# Designing an antibody Fv against ribosomal protein uL18

Target, large ribosomal subunit protein uL18 from Acholeplasma laidlawii: MINKKSSNETRQKRHLRIRKHVIGTPDRPRLNVFRSNTAIYVQIINDETHNTLTSANTKELKVGANIEGAAALGKAVAEQALKLGITKVVFDRGGYLYHGRIKALADAARAAGLEF

Starting Fv, with VH and VL each numbered sequentially: VH: EVQLQQSGPELEKPGASVKISCKASGYTFTSFAMNWVKQSNGKSLEWIGNILPLTGLISYNQKFKGRATLTVDKSSSTAYMQLKSLTSEDSAVYYCARTMRGYLALLYWGQGTTLTVSS VL: DIQMTQSPASLSASVGETVTITCRASKNINKQLAWYQQKQGKSPQLLVYNADNLAEGVPSRFSGSGSGTQFSLKINSLQPEDFGSYYCQHSSLDTSTFGGGTKLEIK

Predicted structure:
Amino acid sequence: MINKKSSNETRQKRHLRIRKHVIGTPDRPRLNVFRSNTAIYVQIINDETHNTLTSANTKELKVGANIEGAAALGKAVAEQALKLGITKVVFDRGGYLYHGRIKALADAARAAGLEF
Amino acid sequence: EVQLQQSGPELEKPGASVKISCKASGYTFTSFAMNWVKQSNGKSLEWIGNILPLTGLISYNQKFKGRATLTVDKSSSTAYMQLKSLTSEDSAVYYCARTMRGYLALLYWGQGTTLTVSS
Amino acid sequence: DIQMTQSPASLSASVGETVTITCRASKNINKQLAWYQQKQGKSPQLLVYNADNLAEGVPSRFSGSGSGTQFSLKINSLQPEDFGSYYCQHSSLDTSTFGGGTKLEIK
């Protein structure tokens, strides 16, 4: 398999720059997004304790890694967060541009009750 | 300080229904799930379900689905648990309990409501 | 469905002793486990969350450990106020299961 280093390395550099300014706390943890070729992944992270509080992905939800699946994922992780008493997050788009699937995920999470 | 104040003891006949209340104070009611727990014979603990006051989303233990109904009244910061078609096996102490932030552990508990079902 | 097997069901010990209570999950639950103390006639009180985090105000003689399927609650140097019942609990976002409990009695 050819190494996809140039595209993923560019995304990782963007993500490192975002991380300098996006820090999750216990009261407002970080909602992080990562995208593979076949799935979208999200985590809610307390950066002070380095704990993942909850996570979800499109494969577990049995939805596609498309706009509709991203919206389903955003709703699901928001409902999971609310069950944990987490109503406020800092959104970390993972070095991805804020459009398409990433925007659909974020919009669905807000519609489900997360504030960011 | 967080407080969960439950309604008083109930005495019912088989086949009846009962509705137990849990009034919350000392925190933003809509920010946390409310859980209900049954304790039988002073020993066995069973989770009944939870409800998100903000959205109305409910999860039930399958054992109680169809018999238990969880509701909230946001204006009074009160959660309710209703049981229908009571049997003697429903005789127990019922608790409401709220999670801690960031985890599903139950940090705050009501004082419990004793339900006695007898003929 | 996840089953929680708690042992022992009862335990007698003297003040000053160290005791250990265990819970076994039927599946890997990572660290999604809490411990509770219940004194007779009272509501349960949280001792440990996330397997090994002590709840606020809980004395340091209590400790939790474990991950996966095997979990323990250890009580060092038992005090008179530690006698009562203890429960483990697994919780996921849409279900929860308690262990059968352990009654800790004075010897």
């Amino acid at each position: 398999m050819i190494n996809k280093k140039s595209s993923n390395e560019t995304r990782q550099k963007r993500h490192l720059r975002i991380r300098k300014h996006v820090i999750g706390t216990p009261d407002r943890p970080r909602l992080n997004v990562f995208r593979s070729n076949t799935a979208i992944y999200v985590q809610i992270i307390n950066d002070e304790t380095h704990n993942t509080l909850t996570s979800a992905n499109t494969k577990e939800l049995k939805v596609g890694a498309n706009i509709e699946g991203a919206a389903a994922l955003g709703k699901a992780v928001a409902e999971q967060a609310l069950k944990l008493g987490i109503t406020k997050v800092v959104f970390d788009r993972g070095g991805y541009l804020y459009h398409g699937r990433i925007k659909a995920l974020a919009d669905a999470a807000r519609a489900a009750g997360l504030e960011f | 300080e967080v407080q969960l104040q439950q309604s008083g003891p109930e005495l019912e006949k088989p086949g009846a229904s009962v509705k137990i209340s849990c009034k919350a104070s000392g925190y933003t009611f809509t920010s946390f799930a409310m859980n209900w727990v049954k304790q039988s014979n002073g020993k066995s603990l069973e989770w009944i379900g939870n409800i998100l006051p903000l959205t109305g989303l409910i999860s039930y233990n399958q054992k109680f689905k169809g018999r238990a109904t969880l509701t909230v009244d946001k204006s009074s910061s009160t959660a309710y648990m209703q049981l229908k078609s009571l049997t003697s096996e429903d005789s127990a102490v019922y608790y409401c309990a709220r999670t801690m932030r960031g985890y599903l552990a139950l940090l705050y508990w009501g004082q419990g409501t004793t339900l006695t079902v007898s003929s | 469905d996840i089953q929680m097997t708690q042992s022992p069901a009862s335990l007698s010990a003297s003040v000053g002793e160290t005791v250990t209570i265990t819970c076994r999950a039927s599946k890997n639950i990572n660290k999604q486990l809490a411990w509770y103390q219940q004194k007779q006639g009272k509501s349960p009180q949280l001792l440990v969350y996330n397997a090994d985090n002590l709840a606020e105000g809980v004395p340091s003689r209590f400790s939790g450990s474990g991950s996966g399927t095997q979990f323990s609650l250890k009580i060092n140097s038992l005090q008179p106020e530690d006698f009562g019942s203890y429960y483990c609990q697994h919780s996921s976002l849409d279900t929860s299961t308690f262990g059968g409990g352990t009654k800790l009695e004075i010897k």

All structures and binding effects here are model predictions, and experiments might show something different.

## Round 1: VH S31K, VH L52F and VL L93I

With these substitutions, is the starting design predicted to become less sticky toward the target?

Result: Yes, far less sticky. The starting design remains the running best.

Before the change, VH Leu52 in CDR-H2 rests against the target's helical Leu82 and Lys83. VL Leu93 in CDR-L3 lies against target Gln80, Lys83 and Leu84, and its backbone hydrogen-bonds to Lys83. VH Ser31 in CDR-H1 only grazes target Leu82, Gly85 and Thr87.

The variant cannot be placed reliably on the target, so its contacts are unknown. Both leucines are reshaped while position 31 gains a charge, and no one substitution can be blamed.

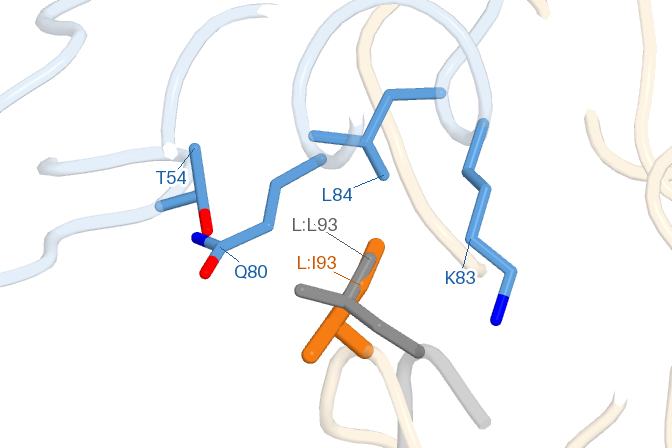
VL L93I near target Thr54, Gln80, Lys83 and Leu84, with the old side chain gray, the new one orange and the target's residues blue. Here and below, any dashes link polar atoms that lie close in one sampled model; the text follows the consensus of the predictions, so the two can differ.

## Round 2: VH T99D and VH G102V

Does this CDR-H3 pair favour predicted binding or disfavour it?

Result: It strongly disfavours it, and the running best is unchanged.

VH Thr99 only brushes target Lys83, while VH Gly102 makes a backbone-to-backbone hydrogen bond with target Leu84. No dependable binding arrangement emerges for the variant. Valine's branch close to the main chain may strain the loop, or aspartate may bring charge to a sheltered spot, but the pair cannot separate these possibilities.

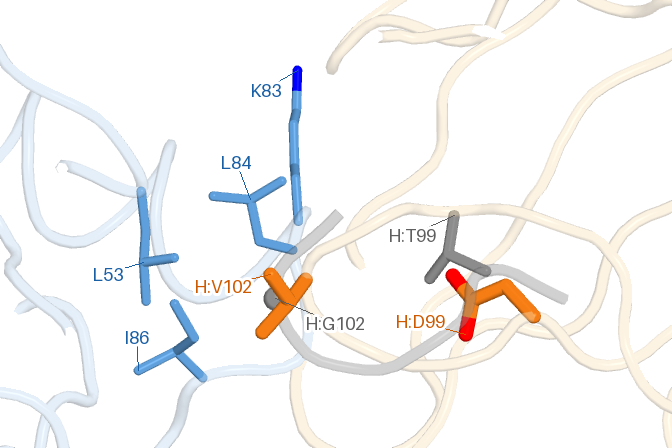
VH G102V and T99D with target Leu53, Lys83, Leu84 and Ile86.

## Round 3: VH A33L

With A33L, is modelled binding tightened or loosened?

Result: Tightened, by the look of it. This variant becomes the running best.

VH Ala33 in CDR-H1 hardly reaches target Leu82 and Lys83. The longer leucine settles against Lys83. Lysine is charged at its tip, but its hydrocarbon stem is a good partner for a nonpolar side chain, and filling the space beside it probably explains the gain.

The improvement comes even though VH Leu57 stops packing against target Glu79 and VL Leu93 gives up its backbone hydrogen bond to target Lys83.

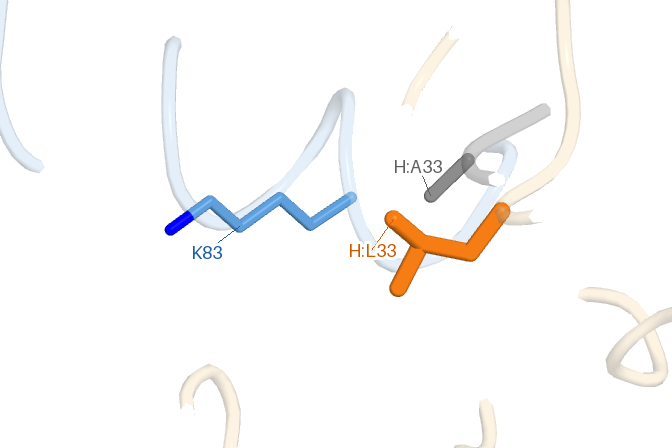
VH A33L beside target Lys83.

## Round 4: VH A105S

Going by the prediction, would you keep the A105S variant or drop it?

Result: Either way; computed binding hardly shifts. The running best retains alanine.

Position 105 belongs to VH CDR-H3, but neither alanine nor serine makes lasting contact with the target. The added hydroxyl apparently has no partner across the interface.

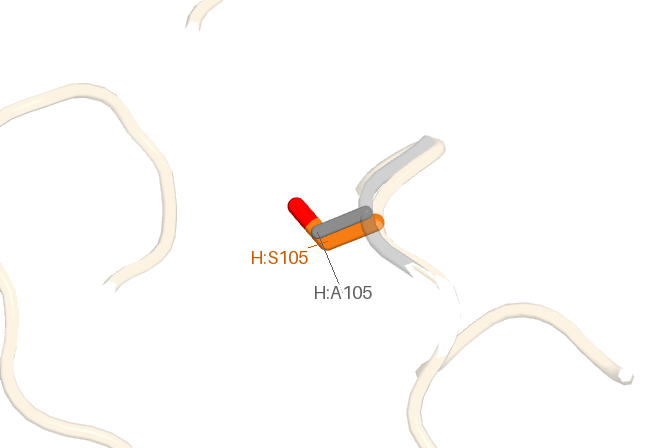
VH A105S, with no target residue close enough to be drawn.

## Round 5: VH L57V, VH G102Y and VH L104G

Do these substitutions raise predicted binding?

Result: They don't; they lower it, and none is carried forward.

VH Tyr102 preserves glycine's main-chain bond with target Leu84. It also lies against target Pro26, Leu53 and Ile86 and hydrogen-bonds to the Pro26 backbone. Elsewhere, VH Arg101 gains packing on target Gly85, and VL Asp94 forms a salt bridge with target Lys83. VH position 57 in CDR-H2 just skims that lysine as either leucine or valine.

Against these gains, glycine at VH 104 removes the leucine that covered target Leu84. VH Tyr103 loses its hydrogen bond to target Asn51 and its packing on Leu53, and VL Leu93 parts from target Gln80. The losses seem to outweigh the new contacts, although each substitution's share is unknown.

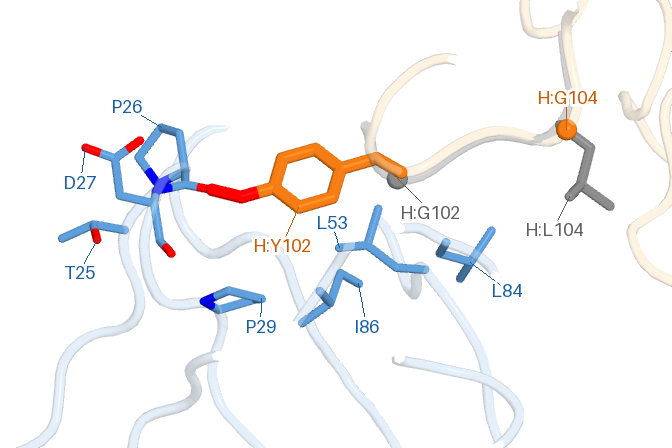
VH G102Y and L104G with target Pro26, Asp27, Leu53, Leu84, Ile86 and neighbouring residues.

## Round 6: VH L33I, VH T55V and VH Y103F

Is this variant expected to be less sticky than the running best?

Result: Yes, much less, so it is set aside.

In the running best, VH Leu33 sits against target Lys83, and VH Thr55 in CDR-H2 has no consistent target partner. VH Tyr103 in CDR-H3 reaches a target strand, hydrogen-bonding to Asn51 and resting on Leu53.

The variant has no reliable placement. Isoleucine moves the branch point at 33, while valine and phenylalanine each remove a hydroxyl. Any of these might matter: chemically modest substitutions can add up to a large predicted loss.

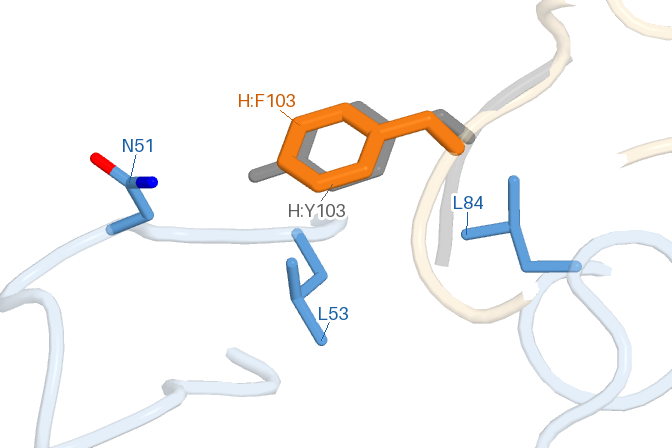
VH Y103F near target Asn51, Leu53 and Leu84, with the variant laid onto the earlier design's pose.

## Round 7: VH R101D

Does R101D favour or disfavour binding in the model?

Result: It disfavours it heavily. Arginine stays in the running best.

VH Arg101 in CDR-H3 hydrogen-bonds to the backbone of Gly85, in a target loop. With aspartate, the Fv finds no convincing position on the target. Arginine is long and donates hydrogen bonds, which suits exposed backbone carbonyls. Aspartate is short, cannot donate them from its charged side chain, and may be repelled by nearby target Asp27. Because the substitution is made alone, the loss belongs to this position.

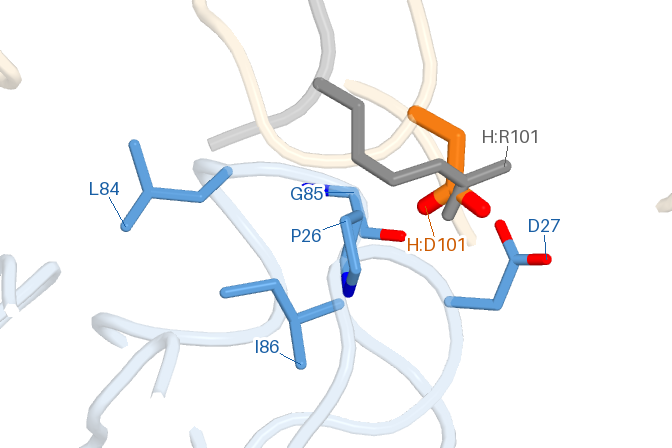
VH R101D with target Pro26, Asp27, Leu84, Gly85 and Ile86.

## Round 8: VH L104F and VL N53G

With this pair, is the predicted grip on the target tightened or loosened?

Result: Loosened, it appears. The running best stands.

VH Leu104 covers target Leu84, and phenylalanine extends that contact to Lys83. However, VL Leu93 loses its own packing on target Leu84, and VH Tyr103 loses its hydrogen bond to target Asn51. In CDR-L2, VL Asn53 lightly touches target Asn51, whereas glycine makes no lasting contact.

The larger ring may displace neighbours that share the same patch of helix, but the VL substitution could also contribute.

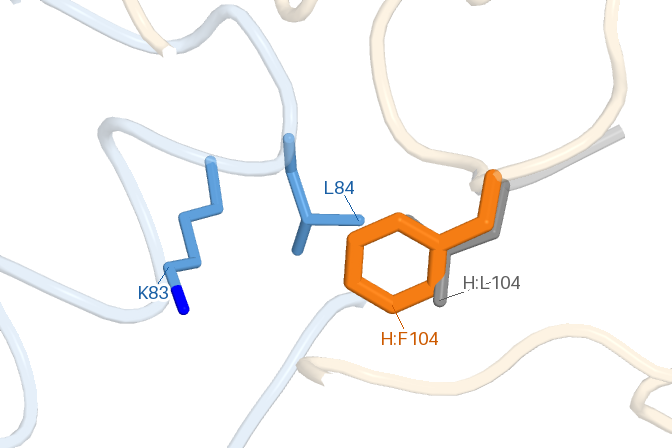
VH L104F beside target Lys83 and Leu84.

## Round 9: VH L33D and VL N53F

On computed binding, would you keep this variant or drop it?

Result: Drop it; predicted binding suffers badly.

The running best has VH Leu33 against target Lys83 and VL Asn53 at the fringe of target Asn51. The variant yields no trustworthy arrangement. Aspartate might seem a natural partner for lysine, but if position 33 meets the hydrocarbon stem, it would trade nonpolar packing for a poorly placed charge. The bulky phenylalanine in VL is another possible cause.

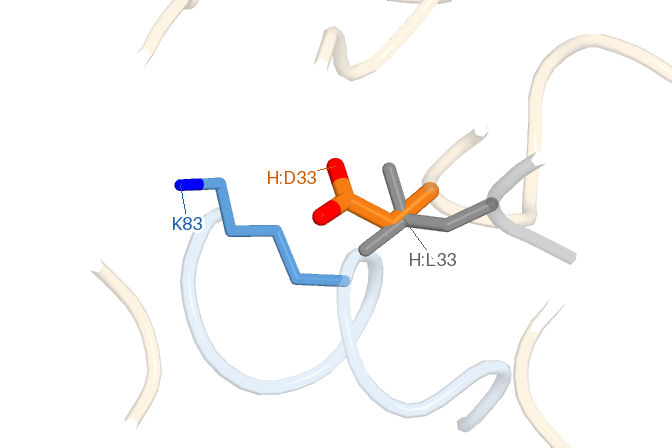
VH L33D beside target Lys83.

## Round 10: VH S31K, VH L57Q and VH Y103W

Say whether this combination raises predicted binding.

Result: It does, and all three substitutions enter the running best.

VH Trp103 gives up tyrosine's hydrogen bond to target Asn51 but lays its broader ring against both Asn51 and Leu53. VH Arg101 now hydrogen-bonds to the backbones of target Pro26 and Asp27 as well as Gly85. VH Lys31 grazes target Leu82, Gly85 and Thr87 as serine did, and VH Gln57 adds a faint touch of target Glu79 to leucine's slight contact with Lys83.

Wider coverage of the strand and a better seated arginine plausibly explain the gain, but no substitution earns the credit alone. S31K also appeared in round 1, so it is evidently tolerable in different company.

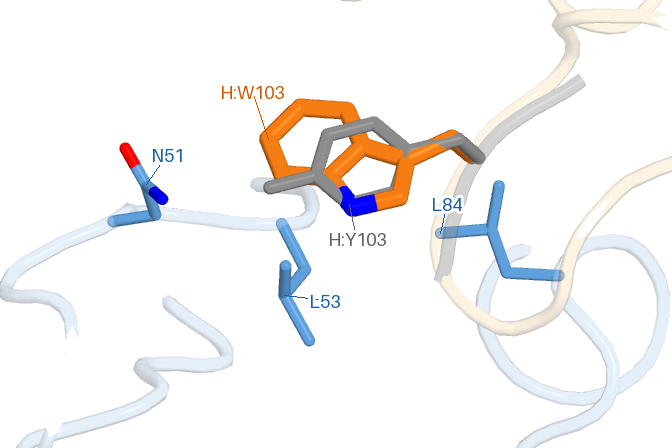
VH Y103W with target Asn51, Leu53 and Leu84.

## Round 11: VH L33Y

Does L33Y make the Fv less sticky in the prediction?

Result: Yes, far less. The running best keeps leucine.

VH Leu33 fits against target Lys83, while the tyrosine variant cannot be positioned with any certainty. Leucine improves on alanine here, yet tyrosine alone undoes the predicted fit. This suggests a confined space that suits a medium-sized nonpolar side chain and has too little room for a rigid ring.

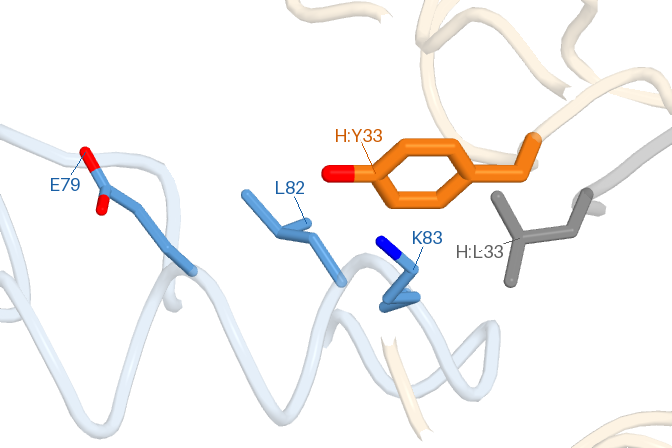
VH L33Y near target Glu79, Leu82 and Lys83.

## Round 12: VH K31R, VH R101P and VL N53V

Is modelled binding favoured or disfavoured by these substitutions?

Result: Greatly disfavoured, so the running best does not change.

VH Arg31 hydrogen-bonds to the backbone of target Gly85, which lysine only brushed. VH Pro101, however, loses arginine's bonds to the backbones of target Pro26, Asp27 and Gly85, leaving a glancing contact with Leu84. VL Val53 loses asparagine's light touch on target Asn51.

Proline cannot donate hydrogen bonds and restricts the loop's shape. Given round 7, removing Arg101 is the likeliest cause, though it is not isolated here.

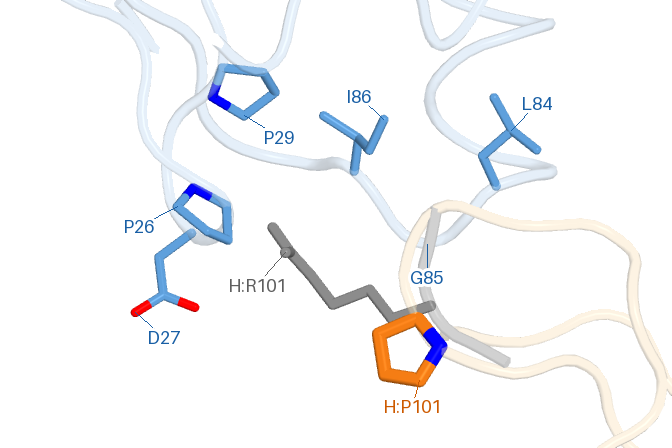
VH R101P with target Pro26, Asp27, Pro29, Leu84, Gly85 and Ile86.

## Round 13: VH L33Y and VL L93Y

With tyrosine at both positions, is predicted binding tightened or loosened?

Result: Loosened a great deal, by the look of it. The pair is not carried forward.

Both leucines lie against target Lys83, and VL Leu93 also covers target Gln80 and Leu84. The variant has no dependable placement. Since L33Y does this by itself in round 11, the result says little about tyrosine at VL 93.

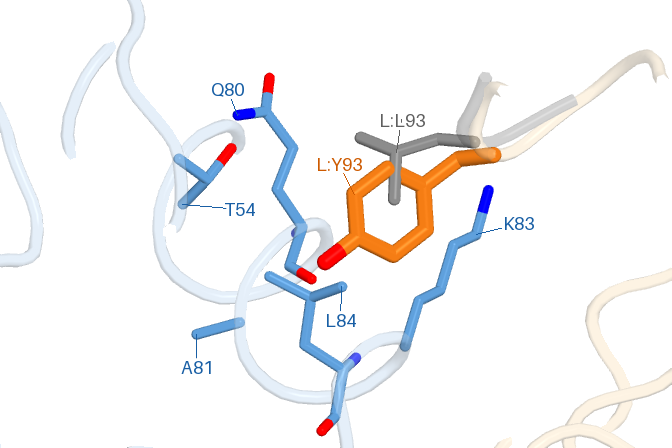
VL L93Y near target Thr54, Gln80, Ala81, Lys83 and Leu84, with the variant laid onto the earlier design's pose.

## Round 14: VL L93R

Judging by the model, would you keep L93R or drop it?

Result: Drop it; expected binding is weaker than for the running best.

VL Arg93 still lies against target Gln80 and reaches the backbone of target Ser55 with a hydrogen bond. It no longer covers target Lys83 and Leu84 as leucine does. The new bond apparently fails to repay the lost nonpolar contact, and a positive charge near Lys83 may add to the cost.

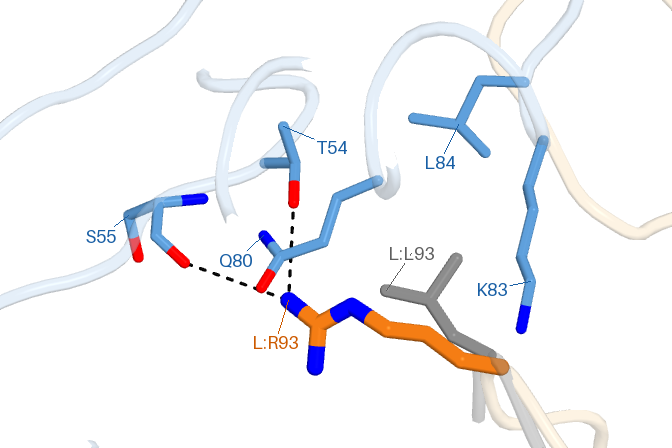
VL L93R with target Thr54, Ser55, Gln80, Lys83 and Leu84.

## Round 15: VH L52Y and VL L93Y

Do these substitutions raise computed binding?

Result: They do, and the variant becomes the running best.

VL Tyr93 retains leucine's packing on target Gln80, Lys83 and Leu84 while adding hydrogen bonds to Thr54 and the Gln80 backbone. VH Tyr52 rests on target Leu82 and Lys83, as leucine did. Elsewhere, VH Lys31 gains a main-chain hydrogen bond with the backbone of target Gly85, VH Phe32 settles against target Leu84, and VH Gln57 hydrogen-bonds to target Lys83.

Unlike arginine, tyrosine at VL 93 adds polar contacts without uncovering the helix. That probably helps, although its effect cannot be separated from that of L52Y.

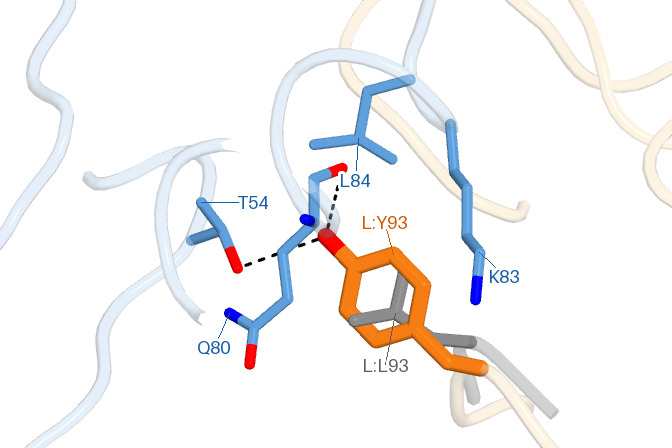
VL L93Y with target Thr54, Gln80, Lys83 and Leu84.

## The final design

The round 15 variant is the best overall. It carries VH S31K, A33L, L52Y, L57Q and Y103W together with VL L93Y. It is predicted to bind far better than the start, and its interface is modelled with confidence.

Final sequence: VH: EVQLQQSGPELEKPGASVKISCKASGYTFTKFLMNWVKQSNGKSLEWIGNIYPLTGQISYNQKFKGRATLTVDKSSSTAYMQLKSLTSEDSAVYYCARTMRGWLALLYWGQGTTLTVSS VL: DIQMTQSPASLSASVGETVTITCRASKNINKQLAWYQQKQGKSPQLLVYNADNLAEGVPSRFSGSGSGTQFSLKINSLQPEDFGSYYCQHSSYDTSTFGGGTKLEIK

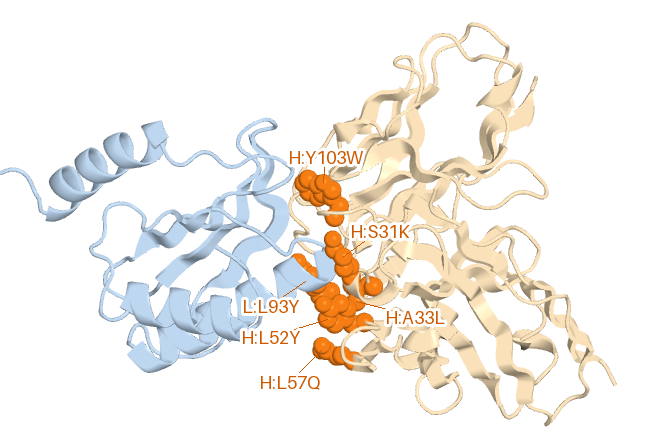
The whole final complex, with the target pale blue, the binder pale orange and side chains that differ from the start as orange spheres.

## What this target wants from a binder

The predictions favour nonpolar coverage of the target helix around Lys83 and Leu84. VH 33 does best with leucine against Lys83, while VH Phe32 and Leu104 cover Leu84. The best design also uses tyrosines at VH 52 and VL 93, which were adopted together. The VL tyrosine links the helix to target Thr54, and VH Gln57 gives Lys83 a polar partner.

The target loops appear to want hydrogen bonds to their backbone. VH Arg101 supplies these at Pro26, Asp27 and Gly85, supported by main-chain bonds from VH Lys31 to Gly85 and from VH Gly102 to the adjoining Leu84. On the strand, the favoured design places a broad aromatic side chain, VH Trp103, over target Asn51 and Leu53.

The clearest things to avoid, each predicted to be harmful alone, are tyrosine at VH 33, aspartate at VH 101 and arginine at VL 93. Combinations that replace VH Gly102 or Leu104 also fare worse, though the cause is less certain. Overall, the predictions favour new contacts that leave the helix packing and the arginine's hydrogen bonds intact.